# Editing a minibinder against a VOC domain-containing protein

The target was a VOC domain-containing protein: MAYRFDGLDHVQLAAPEGCEAEARKFFGGILGWEEIPKPATLQKRGGVWFQCGVHQVHIGVQRDFVPAAKAHPAFHVRNLDALRRHLLASGVQITDDDARAEEGVGRFYIHDPYGNRIEFMEKRVTDKRQ

The starting binder was: MKVDVFLGYKGKYWVFLEYEEDGRTRYPQAIFDKKDSTKKILEEAYKKFKKVYPDLDKKEFYRQLKEALQ

Predicted structure:
Amino acid sequence: MAYRFDGLDHVQLAAPEGCEAEARKFFGGILGWEEIPKPATLQKRGGVWFQCGVHQVHIGVQRDFVPAAKAHPAFHVRNLDALRRHLLASGVQITDDDARAEEGVGRFYIHDPYGNRIEFMEKRVTDKRQ
Amino acid sequence: MKVDVFLGYKGKYWVFLEYEEDGRTRYPQAIFDKKDSTKKILEEAYKKFKKVYPDLDKKEFYRQLKEALQ
Repeated sequence: MAYRFDGLDHVQLAAPEGCEAEARKFFGGILGWEEIPKPATLQKRGGVWFQCGVHQVHIGVQRDFVPAAKAHPAFHVRNLDALRRHLLASGVQITDDDARAEEGVGRFYIHDPYGNRIEFMEKRVTDKRQ
Repeated sequence: MKVDVFLGYKGKYWVFLEYEEDGRTRYPQAIFDKKDSTKKILEEAYKKFKKVYPDLDKKEFYRQLKEALQ
């Protein structure tokens, strides 16, 4: 009998104590992710959970939090250009990146209010007919 | 219309403007150095938010942001 992996269940991002109100404004208000309830047994830990597509993103409290400079999640976005325009209009600073353009991938990076680096990307269909 | 200030990553001020537009709540942000003068923050935040919310009332925005920076 063999085991297998079925992908991700969720992504955990960390943030300092007291992060919840700003996380709701940034991830809920600006990004448009829907907040989901935490299990009752986890309520006292703080933090806030969101739905992003079919996956959950958990903003978890870490008292001694320091953001990673490089490590980050990447989220696939349909109509990445529309997201880019919306984020710019919302005052979000964007770092553009075309390193994967030959693979048909558009992408850019942002930082959340706690300094976490986040990638948004879209895999485009490449017409290779000759 | 509501103004909120969060002390975020690297001790920077994250200023959020909350306003209603077309039945949706909007949350544009502006980020400032903690060392920036109150005058600079007020003037630059107002200019930035006025571009996305042309009906922004300057007097009330300054009042709320001054209070939030205290």

All structures and binding effects here are model predictions, so experiments might show something different.

## 1. F6→L and G8→A

The F6→L and G8→A substitutions sharply reduced predicted affinity, so the starting design remained the baseline. On the binder's first strand, F6 had rested against target E22, P113 and Y114, while G8 only grazed P113. The candidate could not be placed reliably. Losing the flat ring or crowding P113 with a methyl group could each have hurt.

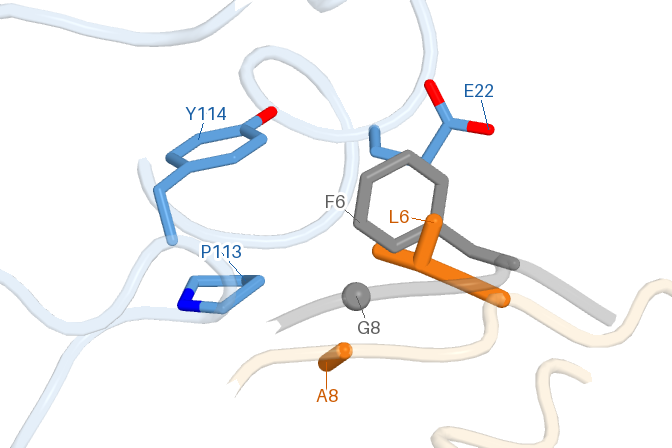
F6→L and G8→A near target E22, P113 and Y114, with old side chains gray, new ones orange and target residues blue. Each close-up shows one of several predicted models, with close polar atoms joined by dashes; the discussion ignores those that don't recur across predictions.

## 2. F6→M and Q29→F

With F6→M and Q29→F included, the binder was predicted to underperform the baseline. Q29, on its third strand, had touched target I30 and G91 and made a backbone hydrogen bond with S90. No dependable pose emerged, but methionine may have replaced the ring poorly, or phenylalanine may have been too bulky at 29.

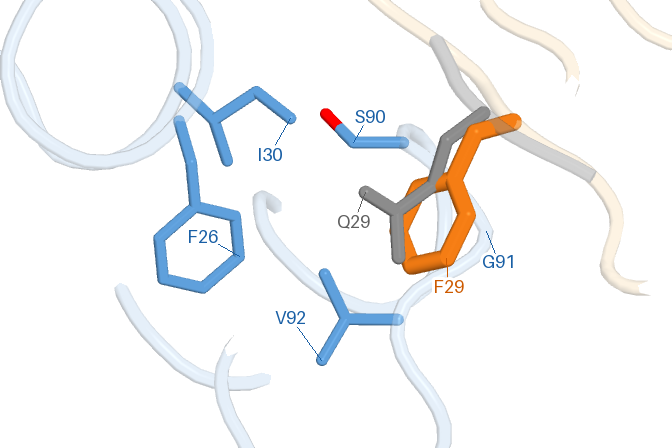
Q29→F beside target F26, I30, S90, G91 and V92.

## 3. Y9→N and Q29→I

The candidate carrying Y9→N and Q29→I was modelled to bind more weakly than the baseline. Binder Y9, on the first strand, had covered target loop residues P67, Y114 and G115, with a backbone hydrogen bond to P113. Small, polar asparagine would probably cover less, though the pose was uncertain and isoleucine may also have contributed.

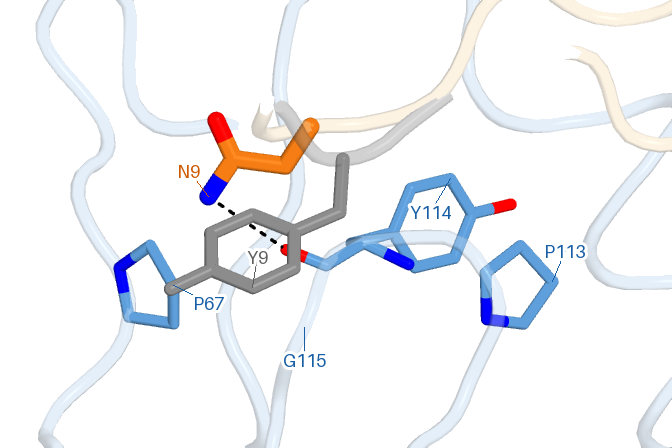
Y9→N beside target P67, P113, Y114 and G115.

## 4. F6→Y and Y27→F

With F6→Y and Y27→F, the binder was predicted to hold the target far less firmly. One edit added a hydroxyl to the ring facing target E22, P113 and Y114; the other removed one from the third-strand ring against target K25 and G29. Burying an unpaired hydroxyl at 6 could be costly, but no reliable pose was available to check this.

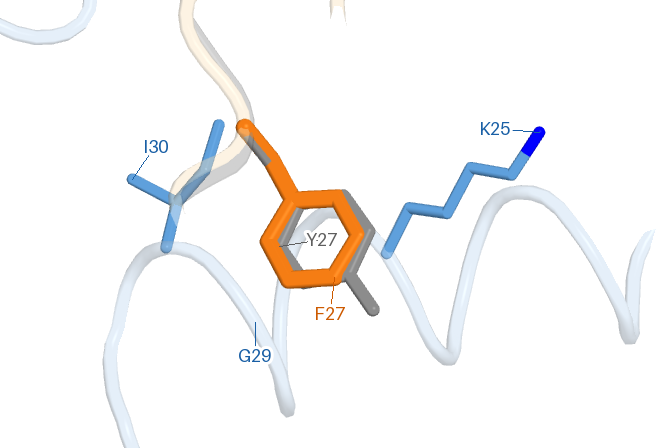
Y27→F, overlaid on the earlier pose, near target K25, G29 and I30.

## 5. Q29→V and L56→I

After Q29→V and L56→I, the complex was expected to form much more readily, and this candidate became the baseline. Binder V29 kept the backbone bond to target S90 and lay against G91 and V92, while binder W14 gained contact with target F26. Loop position 56 had no steady target contact before or after. Valine is compact, nonpolar and favors strands, which plausibly suited this site, although its effect was not isolated.

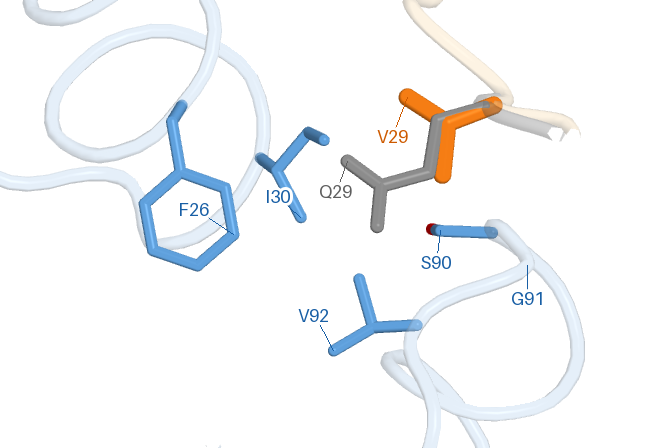
Q29→V beside target F26, I30, S90, G91 and V92.

## 6. P28→L and D36→L

The P28→L and D36→L substitutions enhanced predicted affinity, and both were carried forward. Binder L28 touched target S90 just as proline had, and loop position 36 still made no lasting target contact, so the contacts did not explain the gain. Removing proline may have regularized the third strand next to its hydrogen bond with the target.

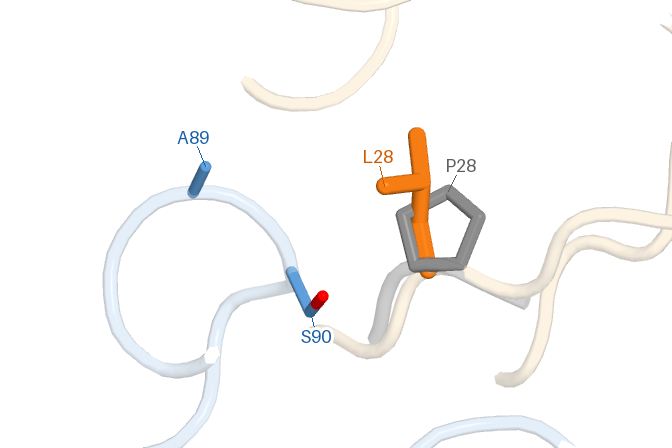
P28→L beside target A89 and S90.

## 7. F6→T, Y9→Q, Y27→P and L28→A

Carrying F6→T, Y9→Q, Y27→P and L28→A, the binder was predicted to fall far below the baseline. It found no convincing pose. The edits removed rings that had met the target's P113–G115 stretch and the helix bearing K25, G29 and I30, and shortened the side chain against S90. Proline could also have disrupted the strand.

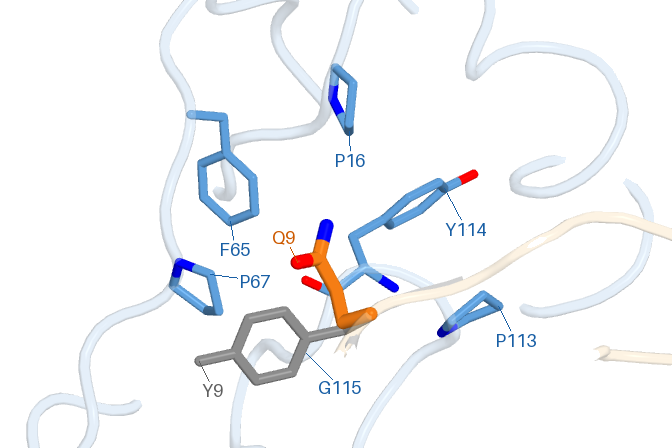
Y9→Q, overlaid on the earlier pose, near target P16, F65, P67, P113, Y114 and G115.

## 8. Y9→P and V29→F

The Y9→P and V29→F candidate was computed to bind far more weakly than the baseline. Both binder positions had made backbone hydrogen bonds, to target P113 and S90 respectively. The new placement was unresolved, but proline lacks a backbone NH and might have spoiled the first pairing, while a large ring might have crowded the second.

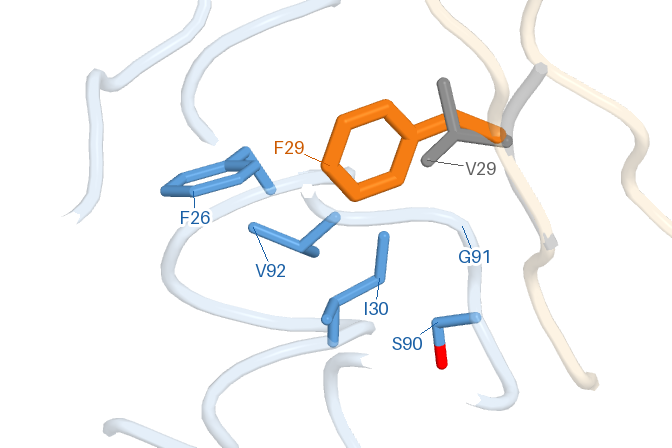
V29→F beside target F26, I30, S90, G91 and V92.

## 9. D4→T, Y27→F, F32→L and F61→L

With D4→T, Y27→F, F32→L and F61→L, the modelled binder held the target more firmly, and all four edits entered the baseline. On the first strand, D4's salt bridge to target K25 became a hydrogen bond from T4. Binder F27 stayed against target K25 and G29 but lost I30, and binder V29 lost target V92. Positions 32 (third strand) and 61 (second helix) had no steady target contact either way.

These contacts offered no clear reason for the gain. Threonine may have helped by favoring the strand and removing a negative charge that, in the starting design, lay near target E22.

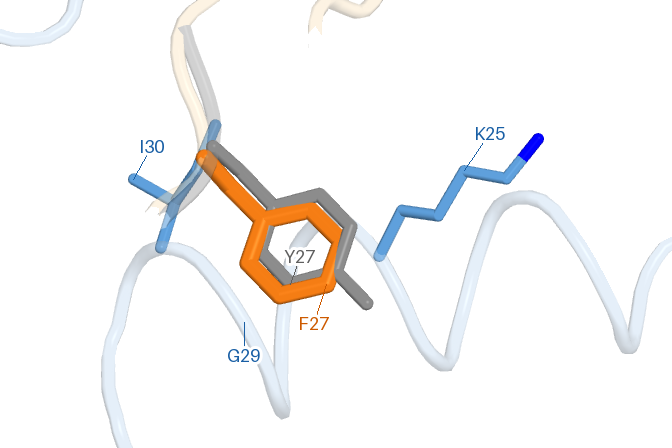
Y27→F beside target K25, G29 and I30.

## 10. F27→Y and I56→L

After the reversions F27→Y and I56→L, the complex was expected to form about as readily, and the baseline stood. Binder Y27 and F16 both picked up target I30, while L56 made no steady target contact. The added contacts brought no evident benefit, suggesting that either ring could serve at 27.

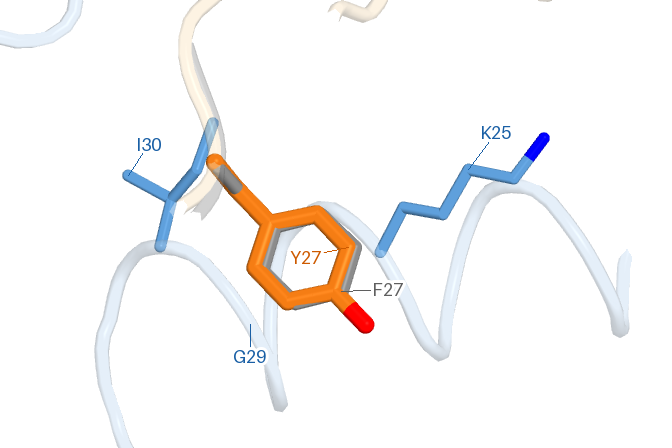
F27→Y beside target K25, G29 and I30.

## 11. F27→Q and V29→S

The F27→Q and V29→S substitutions greatly reduced predicted affinity relative to the baseline. Binder F27 had lain across target K25 and G29, and V29 against I30 and G91. Polar replacements probably matched these surfaces poorly, including lysine's hydrocarbon stem, though the candidate gave no trustworthy pose.

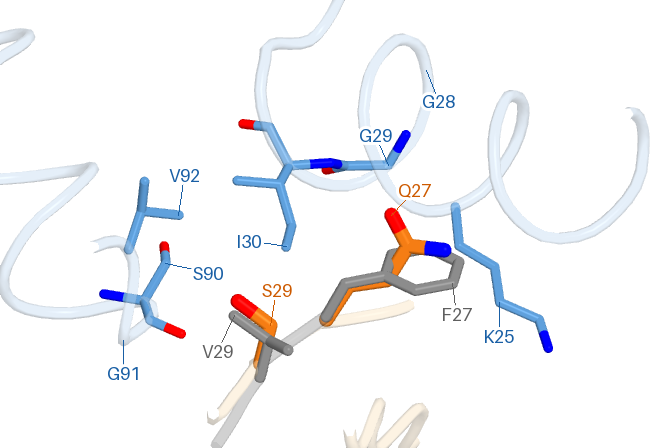
F27→Q and V29→S, overlaid on the earlier pose, near target K25, G28, G29, I30, S90, G91 and V92.

## 12. Y9→M and V29→H

With Y9→M and V29→H included, the binder was predicted to trail the baseline by a wide margin. Its position on the target was uncertain. Flexible methionine may have fitted target P67 and Y114 less well than tyrosine, and histidine brought bulk and polarity to a position that had faced target I30.

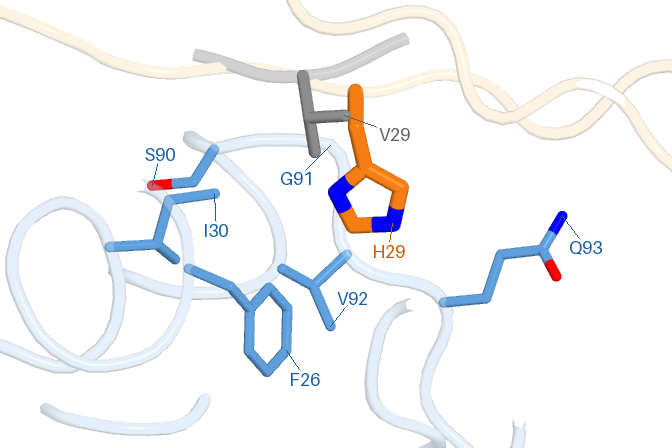
V29→H beside target F26, I30, S90, G91, V92 and Q93.

## 13. F6→V and Y9→H

The F6→V and Y9→H candidate was modelled to bind more weakly than the baseline. Binder H9 retained tyrosine's partners and backbone bond, but V6 reached only target E22, losing P113 and Y114. New contacts from binder F16 to target F26 and I30, and from V29 to target V92, did not compensate. The missing ring at 6 was a plausible cause, though not tested alone.

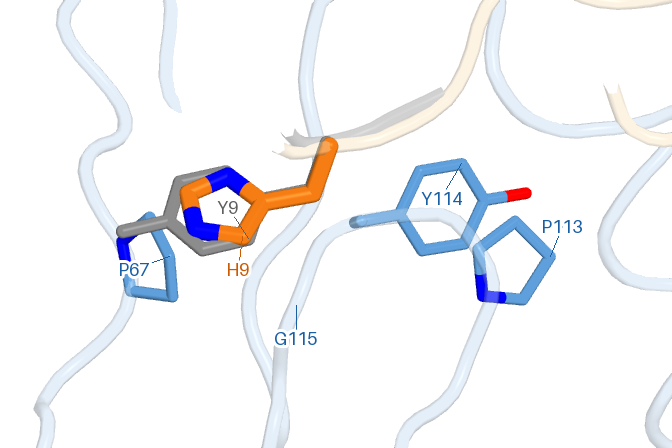
Y9→H beside target P67, P113, Y114 and G115.

## 14. Y9→L and L28→V

With Y9→L and L28→V, the binder's predicted hold was less firm than the baseline's. Binder L9 still met target P67 and Y114 but lost G115 and the backbone bond to P113, whereas V28 kept the contact with S90. This pointed toward position 9, where side-chain shape may help align the backbone.

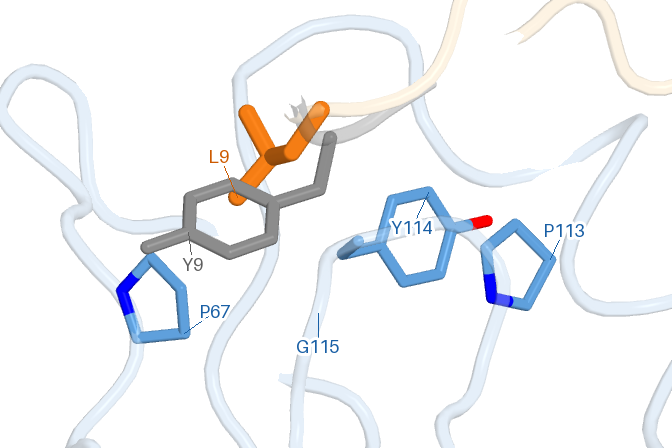
Y9→L beside target P67, P113, Y114 and G115.

## 15. W14→V and F16→L

After W14→V and F16→L, the complex was expected to form far less readily than the baseline's. On the binder's second strand, W14 had spanned target F26, D112 and P113, and F16 had leaned on K25. No reliable pose remained, perhaps because the smaller side chains could not bridge that distance.

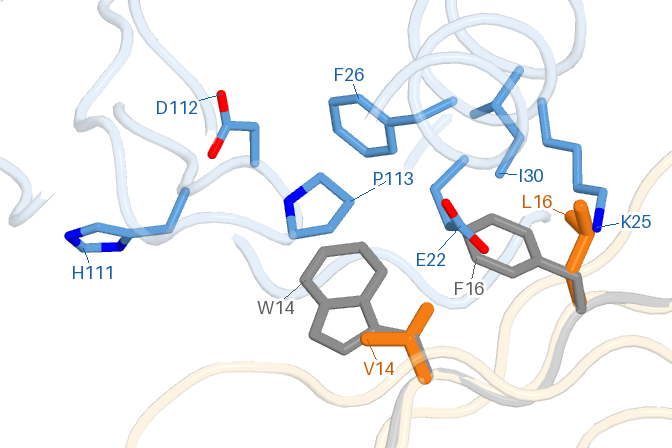
W14→V and F16→L, overlaid on the earlier pose, near target E22, K25, F26, I30, H111, D112 and P113.

## 16. Y9→I and F27→E

The Y9→I and F27→E substitutions cut predicted affinity far below the baseline's. They removed the rings against target P67 and Y114 and against K25 and G29, leaving the placement unresolved. Glutamate could in principle pair with K25, but any such attraction apparently failed to offset the lost packing.

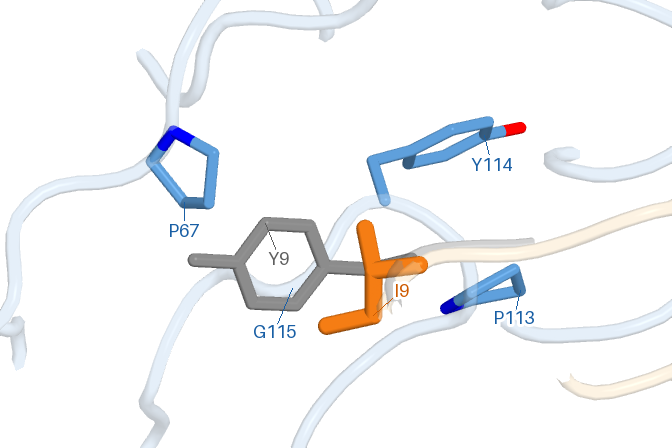
Y9→I, overlaid on the earlier pose, near target P67, P113, Y114 and G115.

## The final design and what the target wants

Candidate 9 was the best overall, with predicted binding far better than the start. It carried D4→T, Y27→F, P28→L, Q29→V, F32→L, D36→L, L56→I and F61→L.

Its sequence was: MKVTVFLGYKGKYWVFLEYEEDGRTRFLVAILDKKLSTKKILEEAYKKFKKVYPDIDKKELYRQLKEALQ

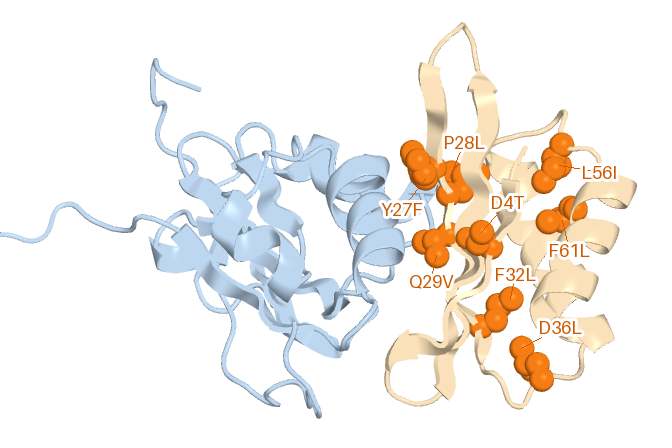
The final complex, with the target pale blue, the binder pale orange and side chains that differ from the start as orange spheres.

The predictions favored an aromatic sheet face on the binder: F6, Y9 and W14 around target P113 and Y114, with F16 and either F27 or Y27 against the helix bearing target K25. Backbone hydrogen bonds tied binder position 9 to target P113 and position 29 to target S90. The preferred combination also had compact valine at 29, leucine at 28 and neutral threonine at 4, with binder V52 touching target A89.

The predictions disfavored candidates that replaced the rings with smaller or nonaromatic residues, added a hydroxyl at 6, introduced proline into the contacting strands, or put bulky or polar residues at 29. Since every candidate combined edits, each single-position preference remains an inference.